Q: What is the target?

A: It is a LysR substrate-binding domain-containing protein from Eubacteriales, possibly just one domain of it.

Q: The target sequence is: TNKDIKFNFNTASTTSDIIEGLKNRNYDIAFCSKIEKEANIDFTPVANQKLVLIVSLDHPLASKDSVNLRETITYPQIIFNEKSGLRPIIDNLFKKINEKPSISYEDEEDQVIAGLVAKNFGIAIVPYMNILNFLDVKSLDINYPSWERNFYIANLKDSYLSPAVREFKNFVITNYSKSQI

The starting design, a 69-residue minibinder, is: DRIQKFMDMIKEFIKKYFGSGDDDKEDDKDDDDDDDDEDDDERARLAEFIREIITWLIQKGGQLVITTN

In silico complex, binder last:
């Protein structure tokens, strides 16, 4: 008979904790942002996250496809607040160029930030997502300092996965695996 | 509560496409006369959408794990 699939969101997990849970069979699969050398665990790339600049469609920077971060410091910015895990990452990018942004507004929610940018209340650094293509914003690559990371599905090598879990894993990697021959 | 809403959306998606209670035996497709290209493109877009939701959930402060009872 089919078993119910339970999704767990664990705020305290490190990659090492995930690996231990897989080895103890507490988890069937896991999503993580770092890999470690483990002979019995497969790490399959499933997504990439990079930070981009978004601006309104009529912003002066909208005519460009990319910028250096230094080009942004003269414009009012909407930035993630301290509740966001992205805030330390973004602060470090400005630290690398020894600058501070001119902050006009802070919020923790990607969608609120993007909505404010679409209304030209400021520019913002956000993770790229395809849904940005449906908003009234222009996305620009950030050439320096750039930031990105990969996300992975982790599972024990050669372990049994229930049909539902296996199908979900295969669905999630659909077309992403075409780029990893 | 938004995290829970996204978790519920993923659970509903899994139930719709992989649920045992809705096992339709609709895999009687006989050849390649079906217009599967549009379904494959939709499946790929949905997979990309789910991947983005998962990465967003992880960025909000944790790791996502899947278990069975």
């Amino acid at each position: 008979t089919n078993k119910d699939i339970k999704f767990n969101f664990n705020t305290a997990s490190t990659t090492s904790d995930i690996i231990e849970g897989l080895k103890n069979r507490n988890y069937d699969i896991a999503f993580c942002s770092k890999i470690e050398k483990e002979a019995n665990i497969d790490f399959t790339p499933v997504a990439n996250q990079k930070l981009v600049l978004i601006v309104s469609l009529d912003h002066p920077l909208a005519s460009k496809d990319s910028v250096n971060l230094r080009e942004t410091i003269t414009y009012p910015q909407i930035i993630f607040n301290e509740k966001s895990g992205l805030r330390p990452i973004i602060d470090n990018l400005f630290k690398k160029i020894n600058e501070k942004p001119s902050i006009s507004y802070e919020d923790e929610e990607d969608q609120v930030i993007a909505g404010l940018v679409a209304k030209n209340f400021g520019i913002a650094i956000v993770p790229y997502m395809n849904i940005l293509n449906f908003l009234d914003v222009k996305s620009l690559d950030i050439n320096y300092p750039s930031w990105e990371r990969n996300f992975y599905i982790a599972n024990l090598k050669d372990s049994y996965l229930s049909p539902a879990v296996r199908e979900f894993k295969n669905f999630v990697i659909t077309n992403y695996s075409k780029s990893q021959i | 509560d938004r995290i829970q809403k996204f978790m519920d959306m993923i659970k509903e998606f899994i139930k719709k496409y992989f649920g045992s209670g809705d096992d339709d035996k609709e895999d009687d497709k006989d050849d390649d006369d079906d217009d599967d290209d549009e379904d494959d493109d939709e499946r790929a877009r949905l997979a990309e959408f789910i991947r983005e939701i998962i990465t967003w959930l992880i960025q909000k402060g944790g790791q996502l794990v899947i278990t069975t009872n």

Where does it sit?

A: Its two helices cover a hydrophobic target surface that includes Phe7, Phe31, Phe151, Phe168 and Phe171. Its C-terminal strand pairs with the target strands around Asn8 and Ile29. Every structure and binding effect here is computed, not measured.

Q: Round one edits the binder with Lys15→Glu/Ile58→Met. What happens?

A: Lys15, in the first helix, has no steady contact, while Ile58, in the second, rests on the target's Phe31 and Phe151. The pair is favored by the calculation and becomes the working design. The pose shifts, and Met58 reaches target Ala47, Asn48, Gln49 and Phe151, with a backbone hydrogen bond to Arg149. Glu15 makes no lasting contact, so methionine's flexible reach is a plausible, unisolated cause.

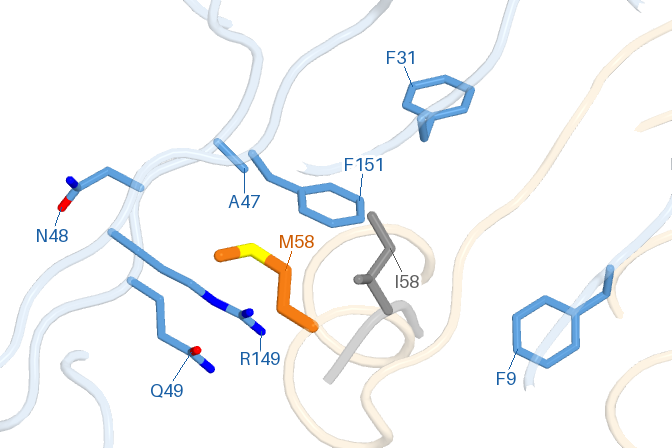
Ile58→Met near target Gln49, Arg149 and Phe151, with the old side chain gray, the new one orange and target residues blue. In every panel, a dashed line is a polar contact in that particular model; the text goes by what most predictions agree on, which may be fewer bonds.

Q: What about Ile50→Thr/Met58→Trp/Thr67→Leu?

A: Ile50, in the second helix, contacts target Phe168, Phe171 and Val172; Met58 holds the contacts just described; the strand's Thr67 touches target Tyr27. This variant scores far below the working design. No reliable pose emerges, so blame cannot be assigned, though threonine is less hydrophobic than isoleucine and tryptophan may be too bulky.

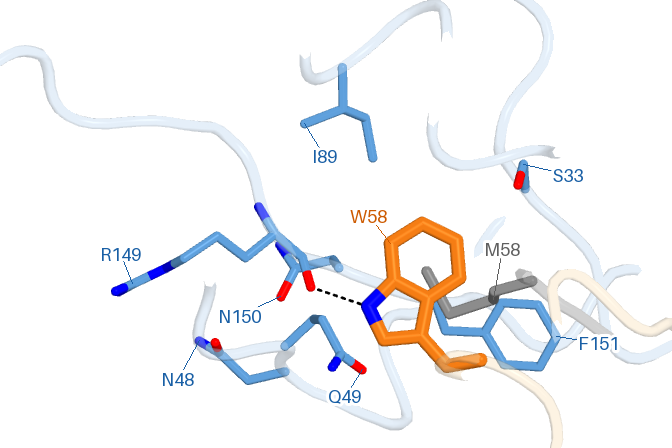
Met58→Trp beside target Gln49, Arg149 and Phe151.

Q: And Ala47→Leu/Leu57→Ile, in the second helix?

A: Ala47 lies against target Phe171 and Asn175, and Leu57 against Phe151. The result is a poorer predicted binder and is dropped. Its placement is uncertain, so crowding by the larger Leu47 is only a guess.

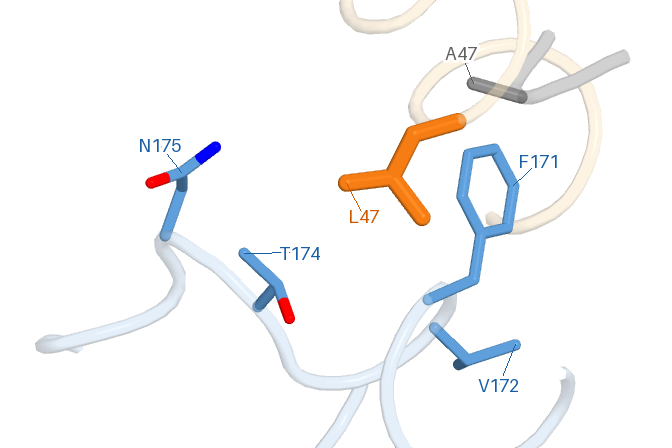
Ala47→Leu near target Phe171 and Asn175.

Q: How does Ile14→Ala/Gln59→Asn/Leu64→Met fare?

A: Ile14, in the first helix, contacts target Phe7 and Phe168. Gln59, in the second, hydrogen-bonds to target Asp110, and the strand's Leu64 meets Phe9 and Phe31. The trio outperforms the working design in silico and replaces it. Ala14 and Met64 keep those partners, while Asn59 now bonds to target Gln49 and, backbone to backbone, Gly85. Binder Asn69 also pairs with target Lys6. The new bonds may help, but no edit can claim the credit alone.

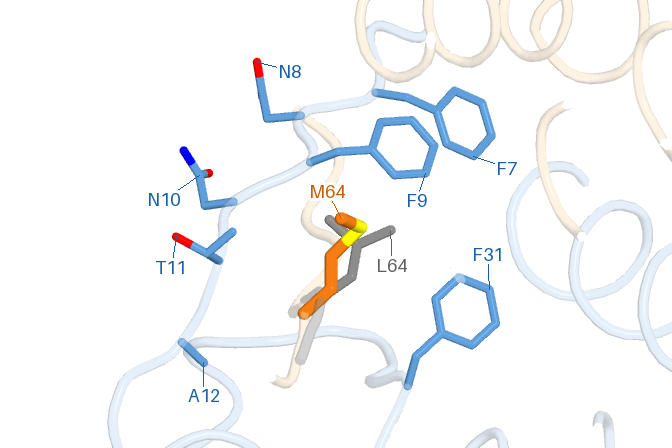
Leu64→Met beside target Phe9 and Phe31.

Q: What does Thr67→Leu do by itself?

A: Thr67 pairs its backbone with target Asn8 and leans on Tyr27. The edit is predicted to be strongly deleterious and is rejected. Leu67 keeps both and adds side-chain contact with Asn8, but binder Asn59 loses its Gly85 bond. The local contacts hardly explain the drop; perhaps leucine suits these polar surroundings poorly.

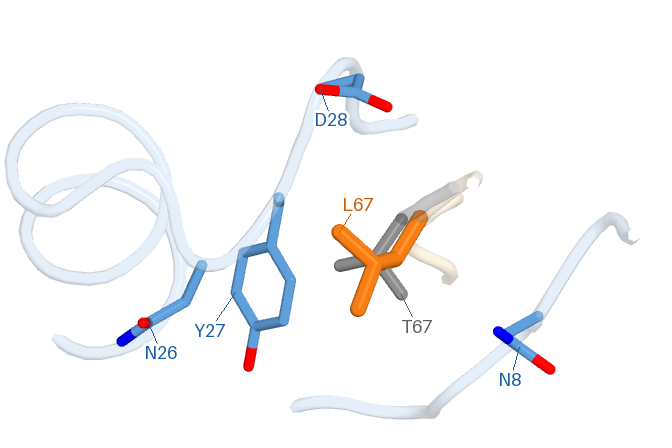
Thr67→Leu among target Asn8, Tyr27 and Asp28.

Q: The next round is Phe18→Val/Ile66→Met.

A: Phe18, in the first helix, spans target Phe7, Ala164, Glu167, Phe168 and Phe171. The strand's Ile66 contacts Phe9, Ile29, Phe31 and Phe168. The pair scores below the working design, which stays. Val18 only grazes Glu167, while Met66 trades Phe31 for Phe7 and Val165. Losing the ring's broad coverage seems the likelier cost.

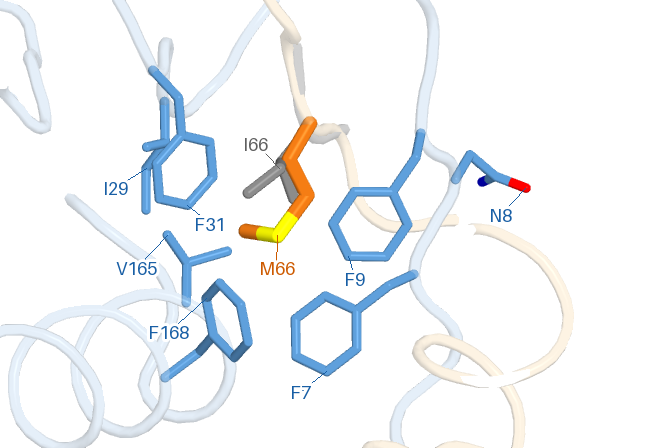
Ile66→Met among target Phe7, Phe9, Ile29 and Phe168.

Q: What of Gly19→Leu/Leu46→Asp?

A: Gly19, in a loop, brushes target Asp4 and Ile5; Leu46, in the second helix, rests on Phe171. The calculation strongly disfavors this pair, so it is discarded. Leu19 reaches target Ile5 and Phe7, but Asp46 loses steady contact, and binder Phe18 and Ile50 lose Phe7 and Phe168, respectively. A carboxylate probably suits the aromatic surface badly, and the loop may need glycine's flexibility.

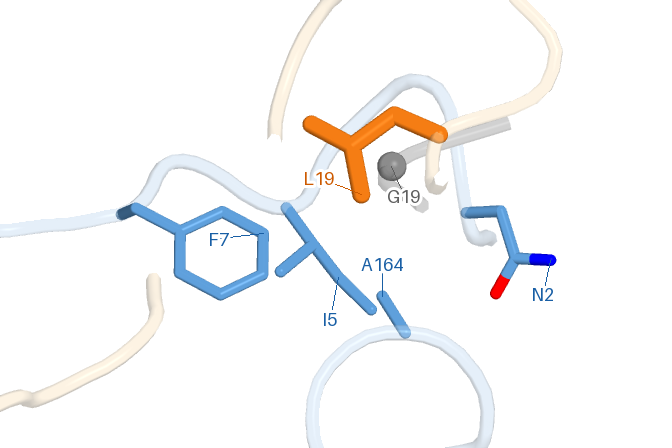
Gly19→Leu near target Ile5 and Phe7.

Q: And Glu15→Ala/Ala47→Val/Ile50→Thr?

A: Glu15 by now touches target Lys6 and Phe7, hydrogen-bonding to the latter's backbone. Ala47 and Ile50 both meet Phe171, with Ile50 also on Phe168 and Val172. This is a much poorer predicted binder and is set aside. The pose is unresolved, as in the earlier variants with threonine at 50 or a larger residue at 47, so both are suspects, alongside the loss of glutamate.

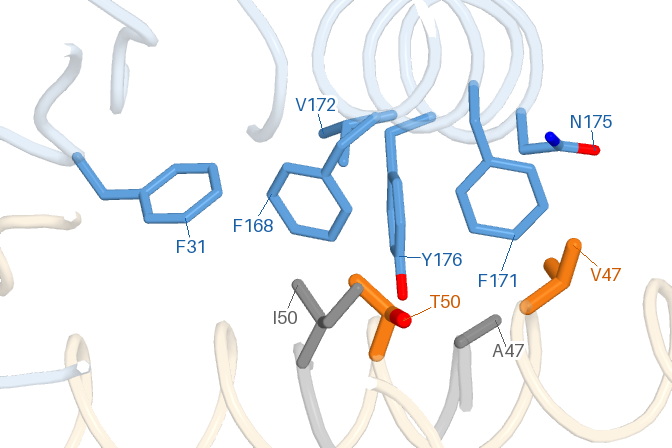
Ile50→Thr/Ala47→Val near target Phe168, Phe171, Val172 and Asn175.

Q: How about Phe18→Trp/Ile50→Val/Leu57→Val?

A: Phe18 and Ile50 share the target's Phe168 and Phe171, and Leu57 covers Phe151. The variant underperforms badly in silico, leaving the working design unchanged. Trp18 keeps the ring's partners except Phe7, Val50 only skims Phe168 and Val172, and Val57 loses steady contact. Valine seems too short at both places, though tryptophan may share the blame.

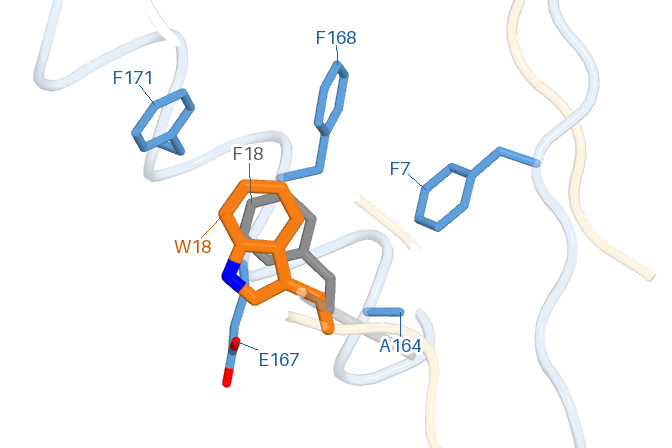
Phe18→Trp among target Phe7, Glu167, Phe168 and Phe171.

Q: What happens with Phe18→Met/Lys60→Leu?

A: Phe18 sits in its aromatic cluster, and Lys60, in the second helix, forms a salt bridge with target Glu108. The pair is predicted to be highly deleterious and is not kept. There is no dependable pose to inspect, but leucine cannot form that bridge and methionine lacks a ring, so either could matter.

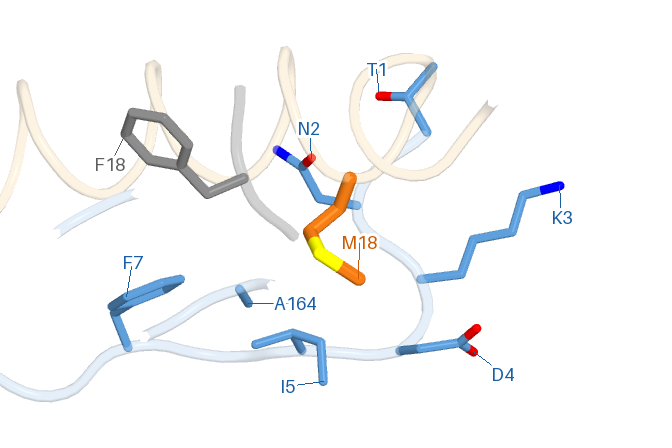
Phe18→Met, laid onto the earlier design's pose, near target Ile5, Phe7 and Ala164.

Q: And Glu15→Asn/Phe18→Tyr?

A: Both old residues touch target Phe7, with Glu15 also on Lys6 and Phe18 extending to Phe168 and Phe171. These edits are disfavored by the calculation and dropped. Asn15 merely brushes target Ile5. Tyr18 keeps Ala164 and hydrogen-bonds to Glu167 but leaves the phenylalanines, suggesting that a polar bond does not repay the lost packing.

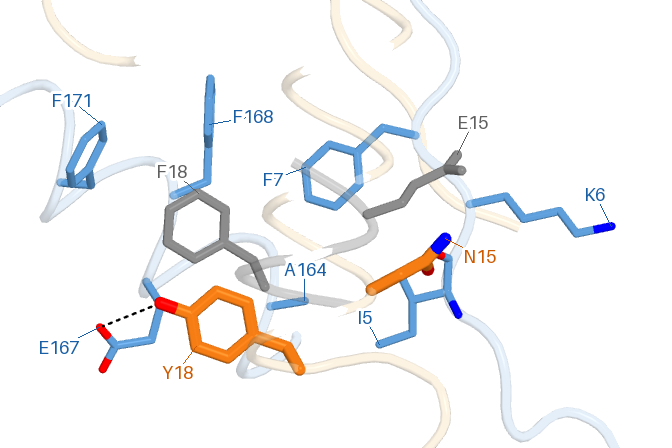
Phe18→Tyr/Glu15→Asn near target Ile5, Phe7 and Glu167.

Q: What does Ile66→Leu do?

A: Ile66 lies among target Phe9, Ile29, Phe31 and Phe168, pairing its backbone with Asp28 and Ile29. The edit is predicted to be beneficial and joins the working design. Leu66 keeps the pairing and swaps Phe31 for Phe7, while binder Met7 gains target Asn10 and Thr11, and binder Lys11 bonds to Asn8. Methionine also reached Phe7, so leucine's particular shape may matter, though that comparison is clouded by Phe18→Val.

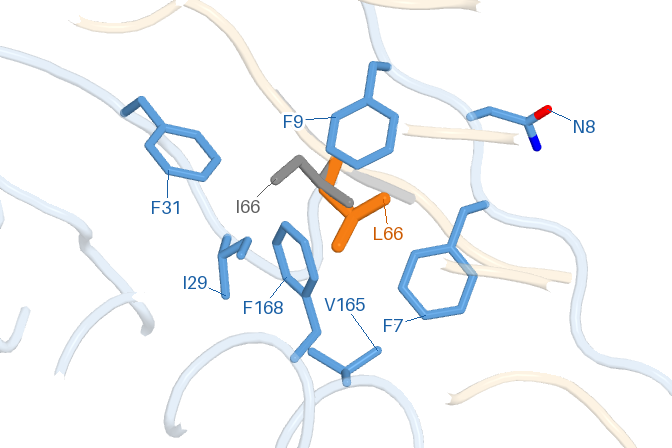
Ile66→Leu among target Phe7, Phe9, Ile29 and Phe31.

Q: How does Tyr17→Phe/Thr67→Lys fare?

A: Tyr17, in the first helix, has only a glancing contact with target Glu167; Thr67 pairs with Asn8 and touches Tyr27. The variant scores above the working design and takes its place. Phe17 has no steady contact. Lys67 keeps the pairing, forms a salt bridge with target Asp28 and hydrogen-bonds to the Arg25 backbone. Lysine is the likely contributor, serving polar groups that leucine could not, although it is not tested alone.

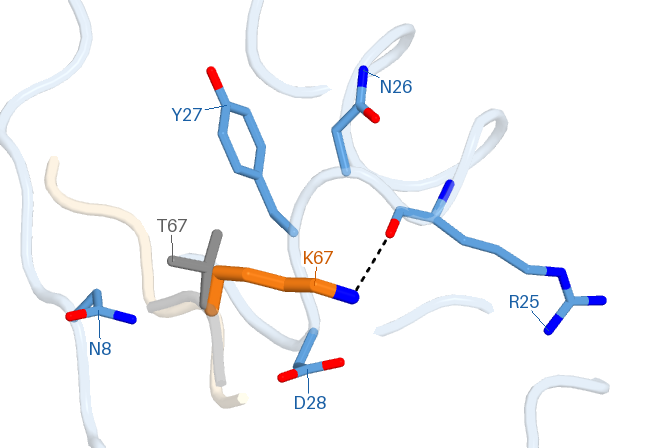
Thr67→Lys near target Asn8, Arg25 and Asp28.

Q: What about Phe18→Ile/Asp22→Gln/Asp35→Leu?

A: Phe18 retains its broad footprint. In the long loop, Asp22 grazes target Lys3 and Asp35 has no regular partner. The trio is a far poorer predicted binder and is rejected. Ile18 keeps most partners but loses Ala164, neither new loop residue holds a contact, and binder Gly19 loses its backbone bond to target Ile5. These modest changes do not clearly explain so large a drop.

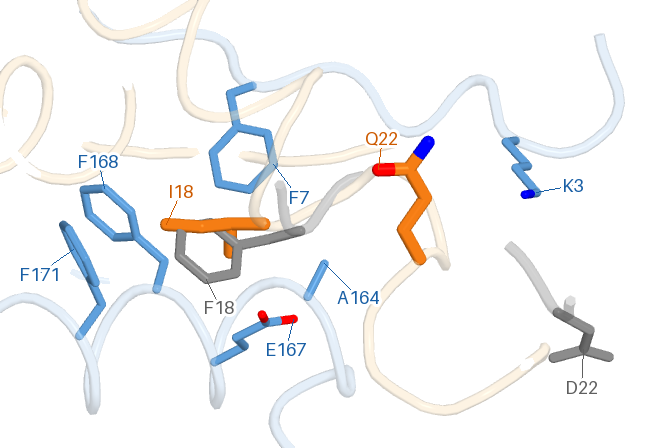
Phe18→Ile/Asp22→Gln near target Lys3, Phe7, Phe168 and Phe171.

Q: And Met7→Gln?

A: The binder's Met7, in the first helix, lies along target Phe9, Asn10 and Thr11. The edit underperforms in silico and is not adopted. Gln7 touches Asn8 and bonds to the backbones of target Phe7 and Phe9, but binder Lys11 loses its Phe7 bond and Phe9 contact, and Ala14 leaves Phe168. The amide may displace useful neighboring contacts.

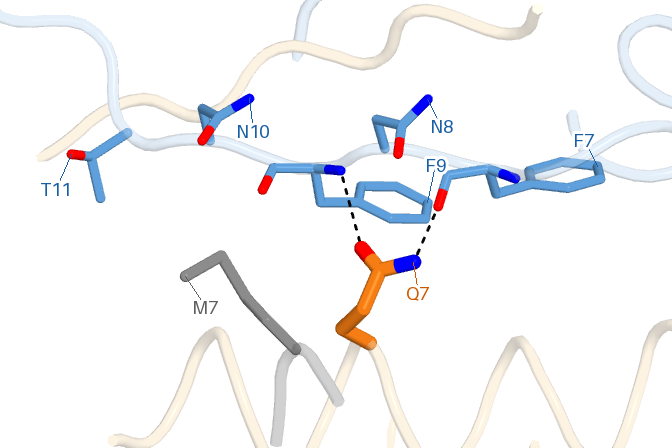
Met7→Gln beside target Phe7, Asn8 and Phe9.

Q: Which design is best overall?

A: The one carrying Ile14→Ala/Lys15→Glu/Tyr17→Phe/Ile58→Met/Gln59→Asn/Leu64→Met/Ile66→Leu/Thr67→Lys. It is a far better predicted binder than the start, with a confidently modelled interface.

Its sequence is: DRIQKFMDMIKEFAEKFFGSGDDDKEDDKDDDDDDDDEDDDERARLAEFIREIITWLMNKGGQMVLKTN

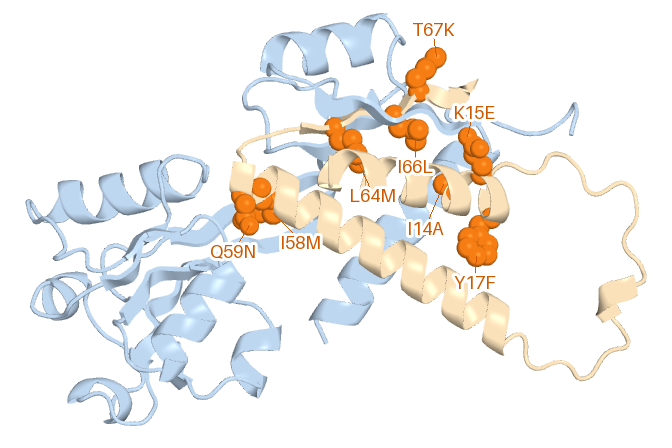
The whole final complex, with the target pale blue, the binder pale orange and side chains differing from the start as orange spheres.

Q: So what does this target want from a binder?

A: The predictions favor hydrophobic side chains fitted to its phenylalanines. On the binder, that means Phe18 between target Phe7, Phe168 and Phe171; Leu46, a small Ala47 and Ile50 around Phe171; Leu57 and Met58 on Phe151; and Met7, Met64 and Leu66 around Phe9.

They also favor backbone pairing along the binder's strand, with polar residues at the margins: Glu15 by target Lys6, Asn59 at Gln49, Lys60 at Glu108 and Lys67 at Asp28.

The clearest things to avoid, from single edits, are leucine at 67 and glutamine at 7. Replacing Phe18, enlarging Ala47, shrinking Ile50 or Leu57, and putting a charge at 46 are also disfavored, but only in combinations, so those lessons are less certain.